# Reshaping a minibinder for a bacterial short-chain dehydrogenase

The target is a bacterial short-chain dehydrogenase, and the sequence shown may be just one domain of it. Its binding site combines an exposed strand with neighboring helices and loops.

Target sequence: MLIKNLAAEFGKFNIRTNAIAPGLIRTDFAKALWENPEILKASTATCPMKRIGEPDEIAGAAVFLASEAGSFVNGHTLVIDGGSIV

Starting minibinder, 93 residues: SLSRKEKARRRFKKLVKMMLEDSDDEDKKLLKKILKKVDKRAAVTEDGKPVVIIIPYKDGIIVITFEINDEEALKYYAKKLKKLLKKIYKENQ

Structure prediction before any mutation:
Amino acid sequence: MLIKNLAAEFGKFNIRTNAIAPGLIRTDFAKALWENPEILKASTATCPMKRIGEPDEIAGAAVFLASEAGSFVNGHTLVIDGGSIV
Amino acid sequence: SLSRKEKARRRFKKLVKMMLEDSDDEDKKLLKKILKKVDKRAAVTEDGKPVVIIIPYKDGIIVITFEINDEEALKYYAKKLKKLLKKIYKENQ
Repeated sequence: MLIKNLAAEFGKFNIRTNAIAPGLIRTDFAKALWENPEILKASTATCPMKRIGEPDEIAGAAVFLASEAGSFVNGHTLVIDGGSIV
Repeated sequence: SLSRKEKARRRFKKLVKMMLEDSDDEDKKLLKKILKKVDKRAAVTEDGKPVVIIIPYKDGIIVITFEINDEEALKYYAKKLKKLLKKIYKENQ
């Protein structure tokens, strides 16, 4: 609810507040996970897309939220997880 | 003339300065610790409009965009952002 409270209070000043909630992403910090096929398979088992996400798939969303194309998006948490949440 | 990236960085630094000026010594110490973790890059989108602040939060990020020319609105927002950063820090512990 924190994101929505900020969006509501500051929207009139054209301050937009949004969040990205990523699923599992192929990062250097997750290297042990995605380098091992069995660990990766187990870790993505609940993901309908059956794969780890890529950093560019998060970066693109951040650009959208920050850009003119996303200028009416405010107070939203954008889940980017390959459908892991129903 | 300043690049868009440098202009955004200056706006972010101004916001931080306002937060620190409104804070006692204990809050200053805490905020400086927290701000090391915030992405200090203020990114300007291709259309050049907003200052973008990216704050790590649990497994994700918070994306804040603003285009503020009003100093009083900026001061008011600095107070709220301070509360937000302190809350995020506690929740990330």

The binder's third strand pairs with the target's strand, with backbone hydrogen bonds from binder I61, V63 and T65 to target I20, N18 and R16. Its third helix lies against target L2, L6, E9, F10, F13 and I15.

All structures and binding effects here are predicted by computation, not measured in a laboratory. Each mutant is made from the best design so far and compared with it.

## K80R

Binder K80, in the third helix, forms a salt bridge with target E9 and rests on F10. What happens when it becomes arginine?

Predicted binding stays about the same, so lysine remains. Arginine makes both contacts too, as might be expected of another long, positive side chain.

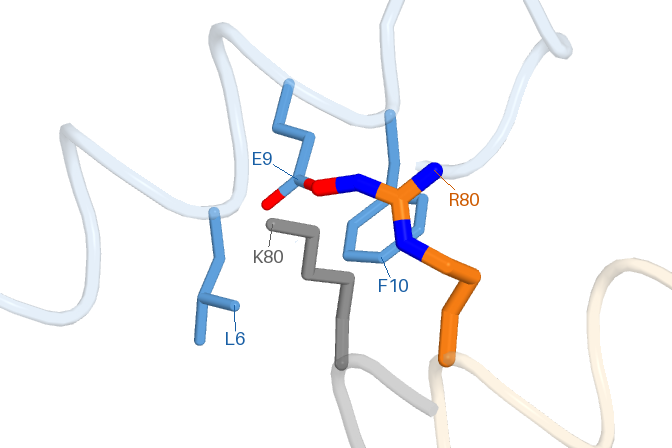
K80R beside target L6, E9 and F10, with the old side chain gray, the new one orange and target residues blue. Each close-up shows one of several predicted models, with close polar atoms joined by dashes; the discussion ignores those that don't recur across predictions.

## I64D and E67Q

In the binder's third strand, I64 grazes target I15, R16 and T17, while E67 grazes F13 and N14. How do aspartate and glutamine fare in their places?

The pair is predicted to diminish binding and is dropped. D64 packs against target T17 and hydrogen-bonds to it, while Q67 remains peripheral. Partly burying a charge may cost more than the new bond repays, though neither change is tested alone.

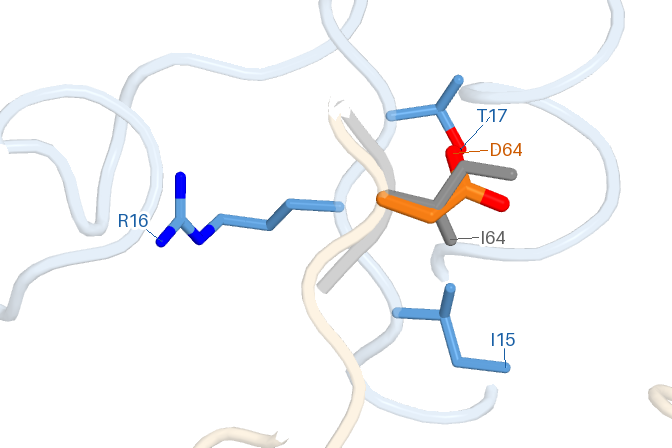
I64D with target I15, R16 and T17.

## G60L

Binder G60, in the third strand, has only glancing contact with target I20 and P22. What does a leucine side chain do here?

It is predicted to boost binding, and this mutant becomes the best design so far. L60 settles against target A21, although binder I61 loses its packing on target I20. The added nonpolar contact plausibly outweighs that loss.

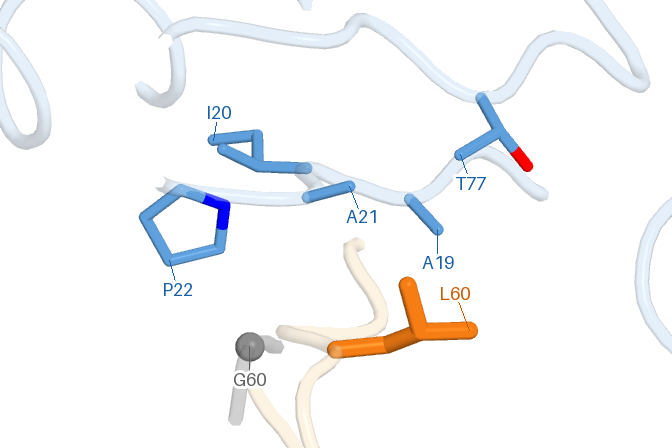
G60L with target A19, I20, A21, P22 and T77.

## Y57R

From the binder's second strand, Y57 leans on target L2. Does exchanging its ring for arginine matter?

The model shows little difference in binding, and tyrosine stays. R57 finds no lasting partner on the target, which suggests that this contact with L2 contributes little.

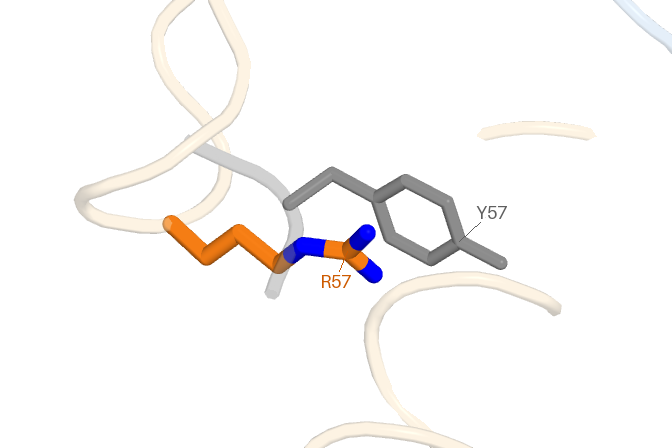
Y57R, with the old binder laid onto the new pose and no target residue close enough to draw.

## Y77W

Binder Y77, in the third helix, lies against target F10 and I15. How does the larger tryptophan compare?

Binding is predicted to hold level, so the change is not kept. W77 meets the same two residues, and its extra ring area apparently adds little.

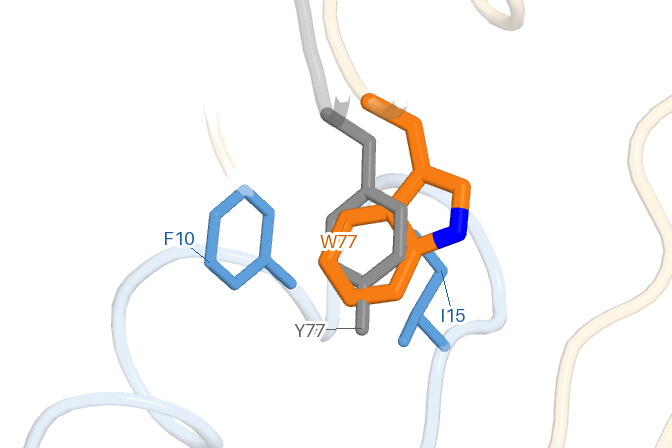
Y77W with target F10 and I15.

## V16I and D25E

Binder V16 and D25 sit in the first and second helices, and neither holds a contact with the target. What follows from enlarging them to isoleucine and glutamate?

Computed binding is essentially unchanged, and neither is adopted. The new side chains also stay off the target, which probably explains the result.

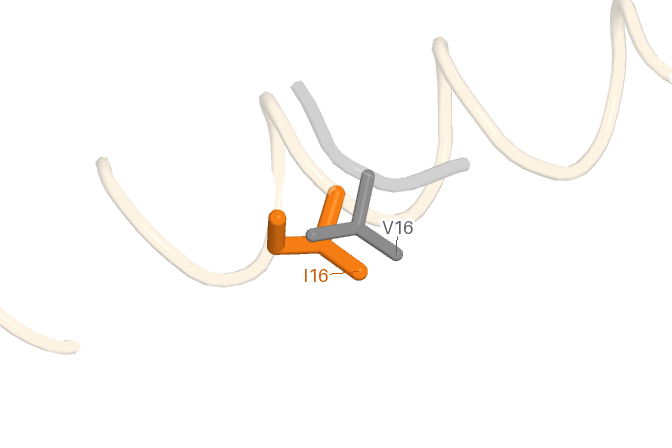
V16I, with no target residue near enough to draw.

## A73E

The methyl group of binder A73, in the third helix, touches target F13. What if glutamate replaces this alanine?

A boost in binding is predicted, and A73E joins G60L in the best design so far. E73 has no persistent contact with the target, so the contacts do not explain the gain.

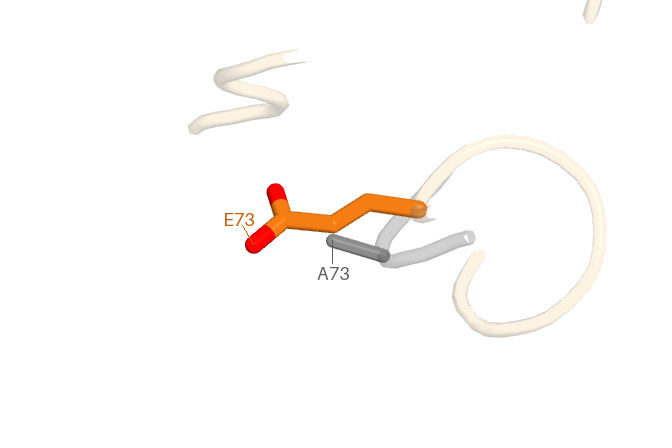
A73E, with the old binder laid onto the new pose and no target residue within drawing range.

## K83F

Binder K83, in the third helix, pairs with the charge of target E9 and lies against F10. How does phenylalanine serve there?

Predicted binding hardly moves, and lysine is retained. F83 keeps the contact with F10 but cannot form the salt bridge. Aromatic packing may roughly make up for it.

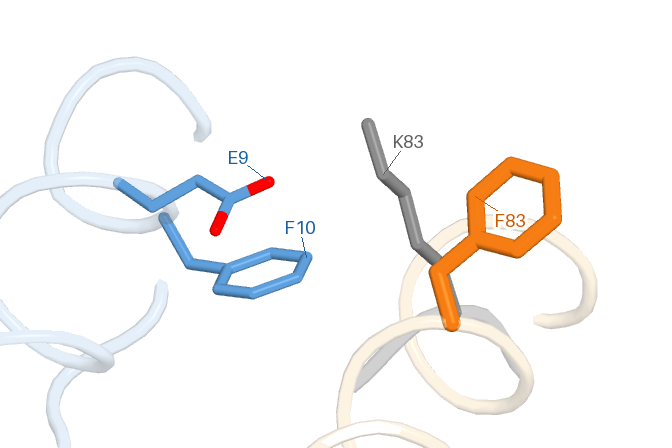
K83F with target E9 and F10.

## P50R and L60G

Binder P50, in the second strand, skims target A66, while L60 now rests on A19 and A21. What comes of placing arginine at 50 and returning 60 to glycine?

Together they are predicted to boost binding, so the best design so far now carries P50R and A73E. R50 packs against target S67, and G60 only brushes I20 and P22. Binder I61 regains its packing on target I20, while binder L84 loses target L6. The new contacts may offset the missing leucine, but neither change can be credited alone.

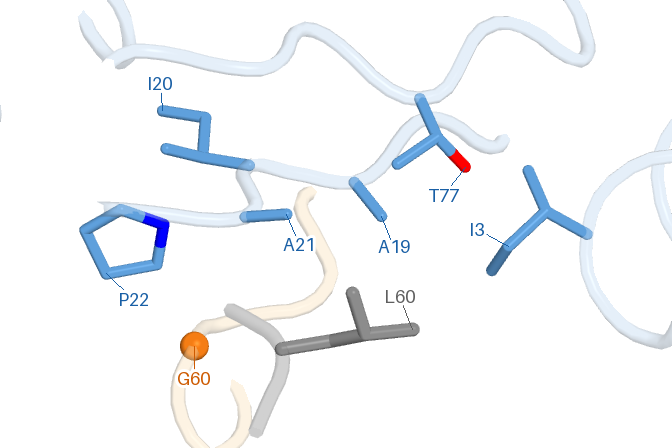
L60G with target I3, A19, I20, A21, P22 and T77.

## I64Y and K80Y

Binder I64 lightly touches target I15, R16 and T17, and K80 now stretches across F10, F13 and I15. What is the effect of tyrosine at both positions?

This mutant is predicted to diminish binding sharply and is discarded. Y64 packs against target T17, but Y80 retains only F13. Binder R50 also comes near the like charge of target R16, while binder L84 regains target L6. Rigid rings may fit poorly here, though the loss cannot be assigned to either one.

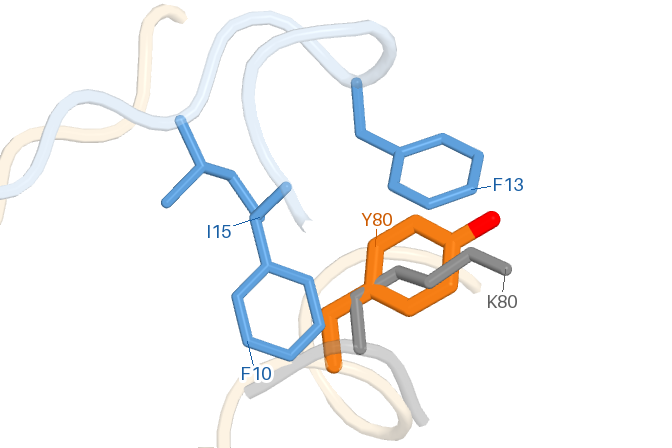
K80Y with target F10, F13 and I15.

## D59R and I61V

Binder D59, in a loop, just reaches target P22, while I61 meets I20 through both backbone and side chain. What happens with arginine at 59 and the shorter valine at 61?

No real shift in binding is predicted, and both are set aside. R59 stays marginal, and V61 preserves both interactions with I20, so the smaller branched side chain seems sufficient.

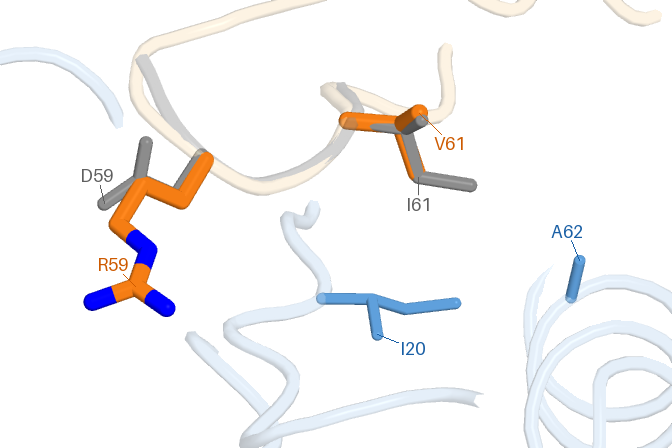
I61V and D59R, with target I20 and A62.

## F66Y and Y77N

Binder F66, in the third strand, and Y77 both press on target I15, and Y77 also hydrogen-bonds to the backbone of target F13. How does the design respond to tyrosine at 66 and asparagine at 77?

The changes are predicted to diminish binding and are not kept. Y66 still meets I15, but N77 scarcely reaches F13. Binder E67 gains a backbone bond to target N14, while binder D47 and R50 approach like charges on target E68 and R16. Losing the ring at 77 is a plausible cause, though it is not isolated.

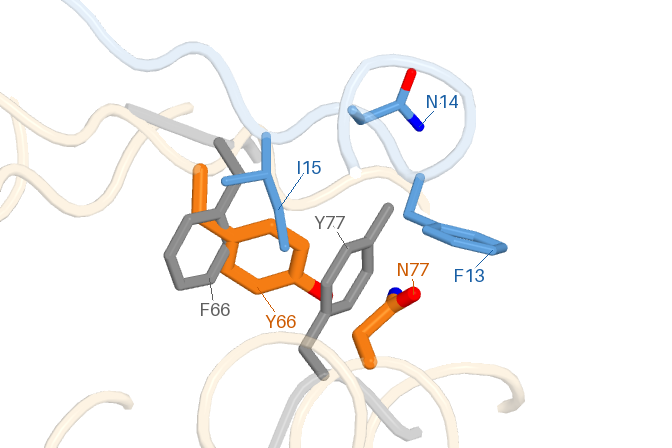
F66Y and Y77N with target F13, N14 and I15.

## R50T and Y76L

Binder R50 lies against target S67, and Y76, in the third helix, now only grazes F13. What do threonine at 50 and leucine at 76 bring?

Modelled binding is much as before, so neither is carried forward. Neither new residue holds a target contact, while binder L84 regains target L6. This hints that the arginine's contact with S67 is dispensable.

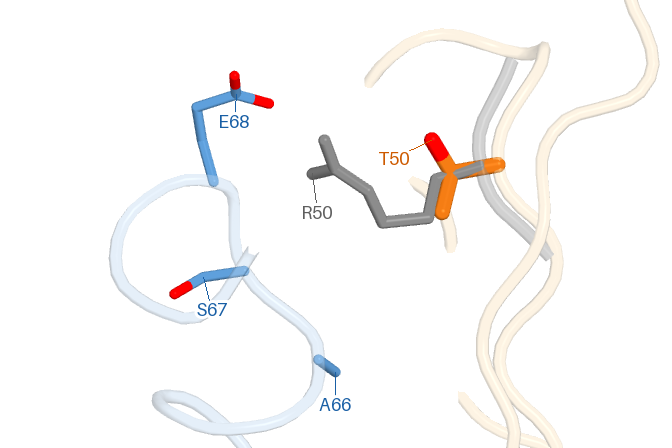
R50T with target A66, S67 and E68.

## K80R alongside P50R and A73E

Binder K80 now lies on target F10, F13 and I15, without its original salt bridge. How does arginine behave in this setting?

Again binding is predicted to stay level, and lysine remains. R80 covers the same three residues, probably because both side chains offer a flexible hydrocarbon stem.

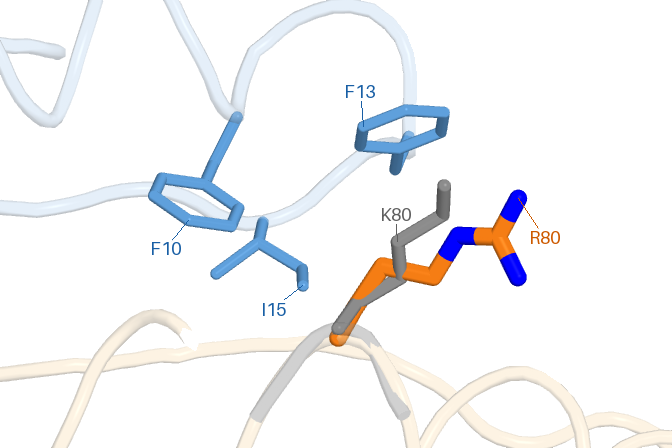
K80R with target F10, F13 and I15.

## V63L and E73A

Binder V63 bonds to the backbone of target N18 and packs against L65 and A66, while E73 has no stable target partner. What results from leucine at 63 and a return to alanine at 73?

The combination is predicted to boost binding, leaving P50R and V63L in the best design so far. L63 keeps the backbone bond and now nestles against target A19, I20 and A62, while A73 makes no lasting contact. Elsewhere, binder T45 gains target A66, binder Y77 loses target I15, and binder D47 and R50 approach like charges. Leucine's fit between strand and helix is a likely contributor, but it is not separated from E73A.

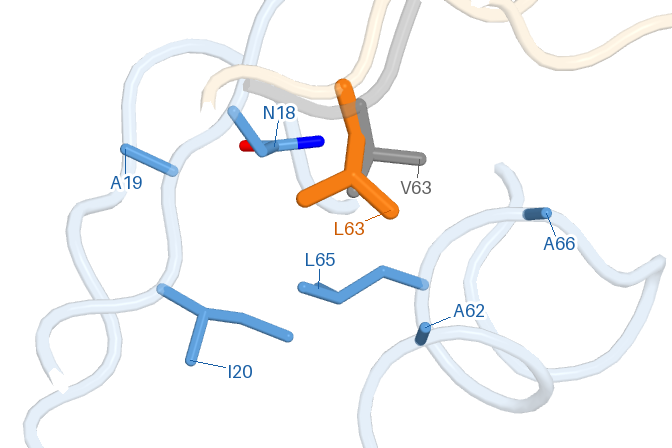
V63L with target N18, A19, I20, A62, L65 and A66.

## L63K

The side chain of binder L63 sits among target A19, I20 and A62. What does lysine do in its place?

Binding is predicted to diminish greatly, so leucine stays. K63 keeps the backbone bond to target N18 and touches A62 and L65, but no longer packs against A19 or I20. Binder I64 also loses target T17. The likely penalty is putting a charge into a nonpolar patch.

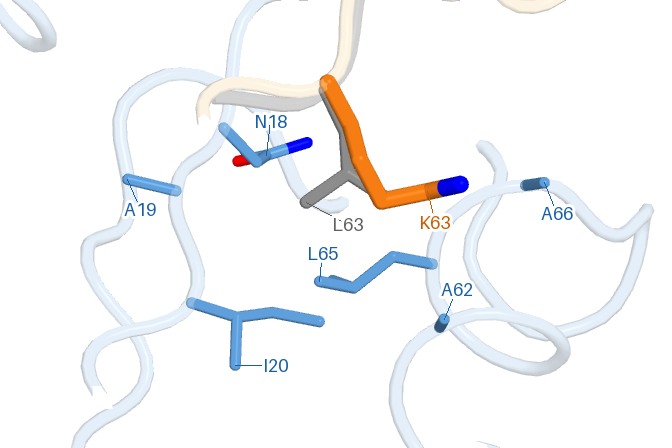
L63K with target N18, A19, I20, A62, L65 and A66.

## L84I

Binder L84, in the third helix, now rests on target F10. Does the different branching of isoleucine matter?

The prediction is for similar binding, and leucine is retained. I84 reaches target L6, F10 and I15, and binder Y77 and K80 gain packing too, but binder K83 loses its salt bridge to target E9. These effects may cancel.

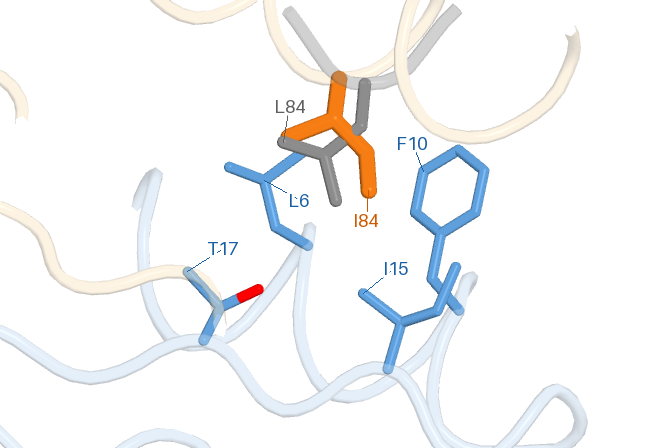
L84I with target L6, F10, I15 and T17.

## R50K and L84F

Binder R50 now packs and forms a salt bridge with target E68, close to the like charge of R16, while binder L84 touches target F10. How do lysine at 50 and phenylalanine at 84 fare?

They are predicted to diminish binding and are dropped. K50 keeps only the salt bridge, and F84 meets target L2 and L6 instead of F10. Binder A73 and Y76 gain contacts, but binder T45, L63 and T65 lose packing on target A66, A19 and R16, respectively. The larger ring may shift the binder at the strand's expense, although R50K could also contribute.

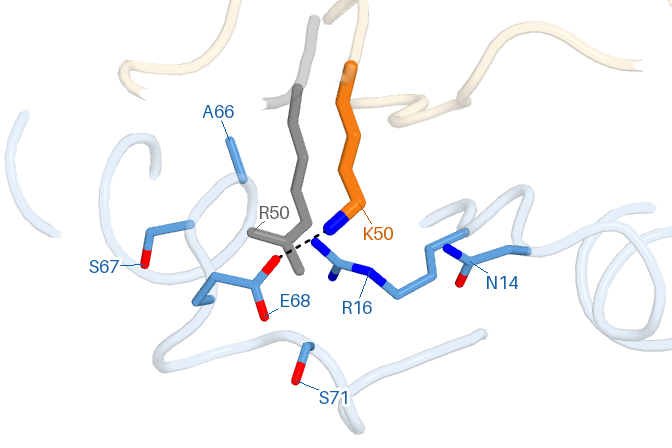
R50K with target N14, R16, A66, S67, E68 and S71.

## The resulting design

The best design overall comes from the V63L and E73A mutant. It differs from the start only by P50R and V63L, since G60L and A73E are both reversed along the way. It is predicted to bind far better than the start, and its interface is modelled with confidence.

Final sequence: SLSRKEKARRRFKKLVKMMLEDSDDEDKKLLKKILKKVDKRAAVTEDGKRVVIIIPYKDGIILITFEINDEEALKYYAKKLKKLLKKIYKENQ

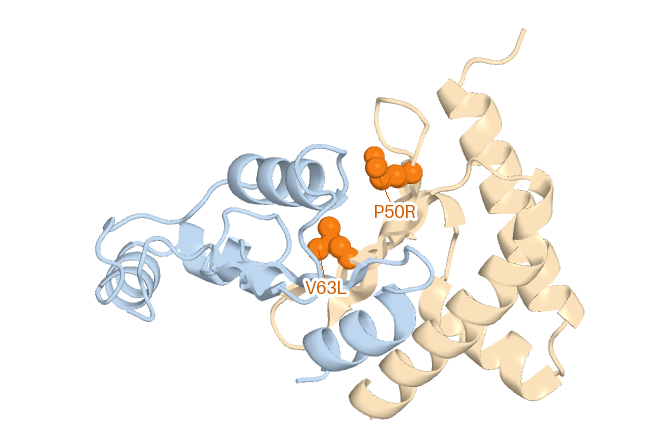
The final complex, with the target pale blue, the binder pale orange and side chains that differ from the start as orange spheres.

## What this target wants from a binder

The predictions favor a binder strand whose positions 61, 63 and 65 pair with the backbone of target I20, N18 and R16. Position 63 shows the clearest side-chain preference: a nonpolar residue such as leucine against target A19, I20 and A62, with lysine strongly disfavored. Isoleucine or valine appears to suit 61, and an aromatic ring at 66 covers target I15.

Along the binder's third helix, the favored designs cover the target's nonpolar patch with tyrosine or tryptophan at 77, lysine or arginine at 80, and leucine or isoleucine at 84. Charged contacts look more negotiable. Binder K83 can trade its salt bridge for aromatic packing, and although binder R50 ends up paired with target E68, an earlier mutant does about as well without that arginine.

Besides lysine at 63, the predictions caution against aspartate or tyrosine at 64, asparagine at 77, tyrosine at 80 and phenylalanine at 84, though each of these is seen only alongside another change. Above all, they favor preserving the paired strand and its nonpolar packing over simply adding contacts.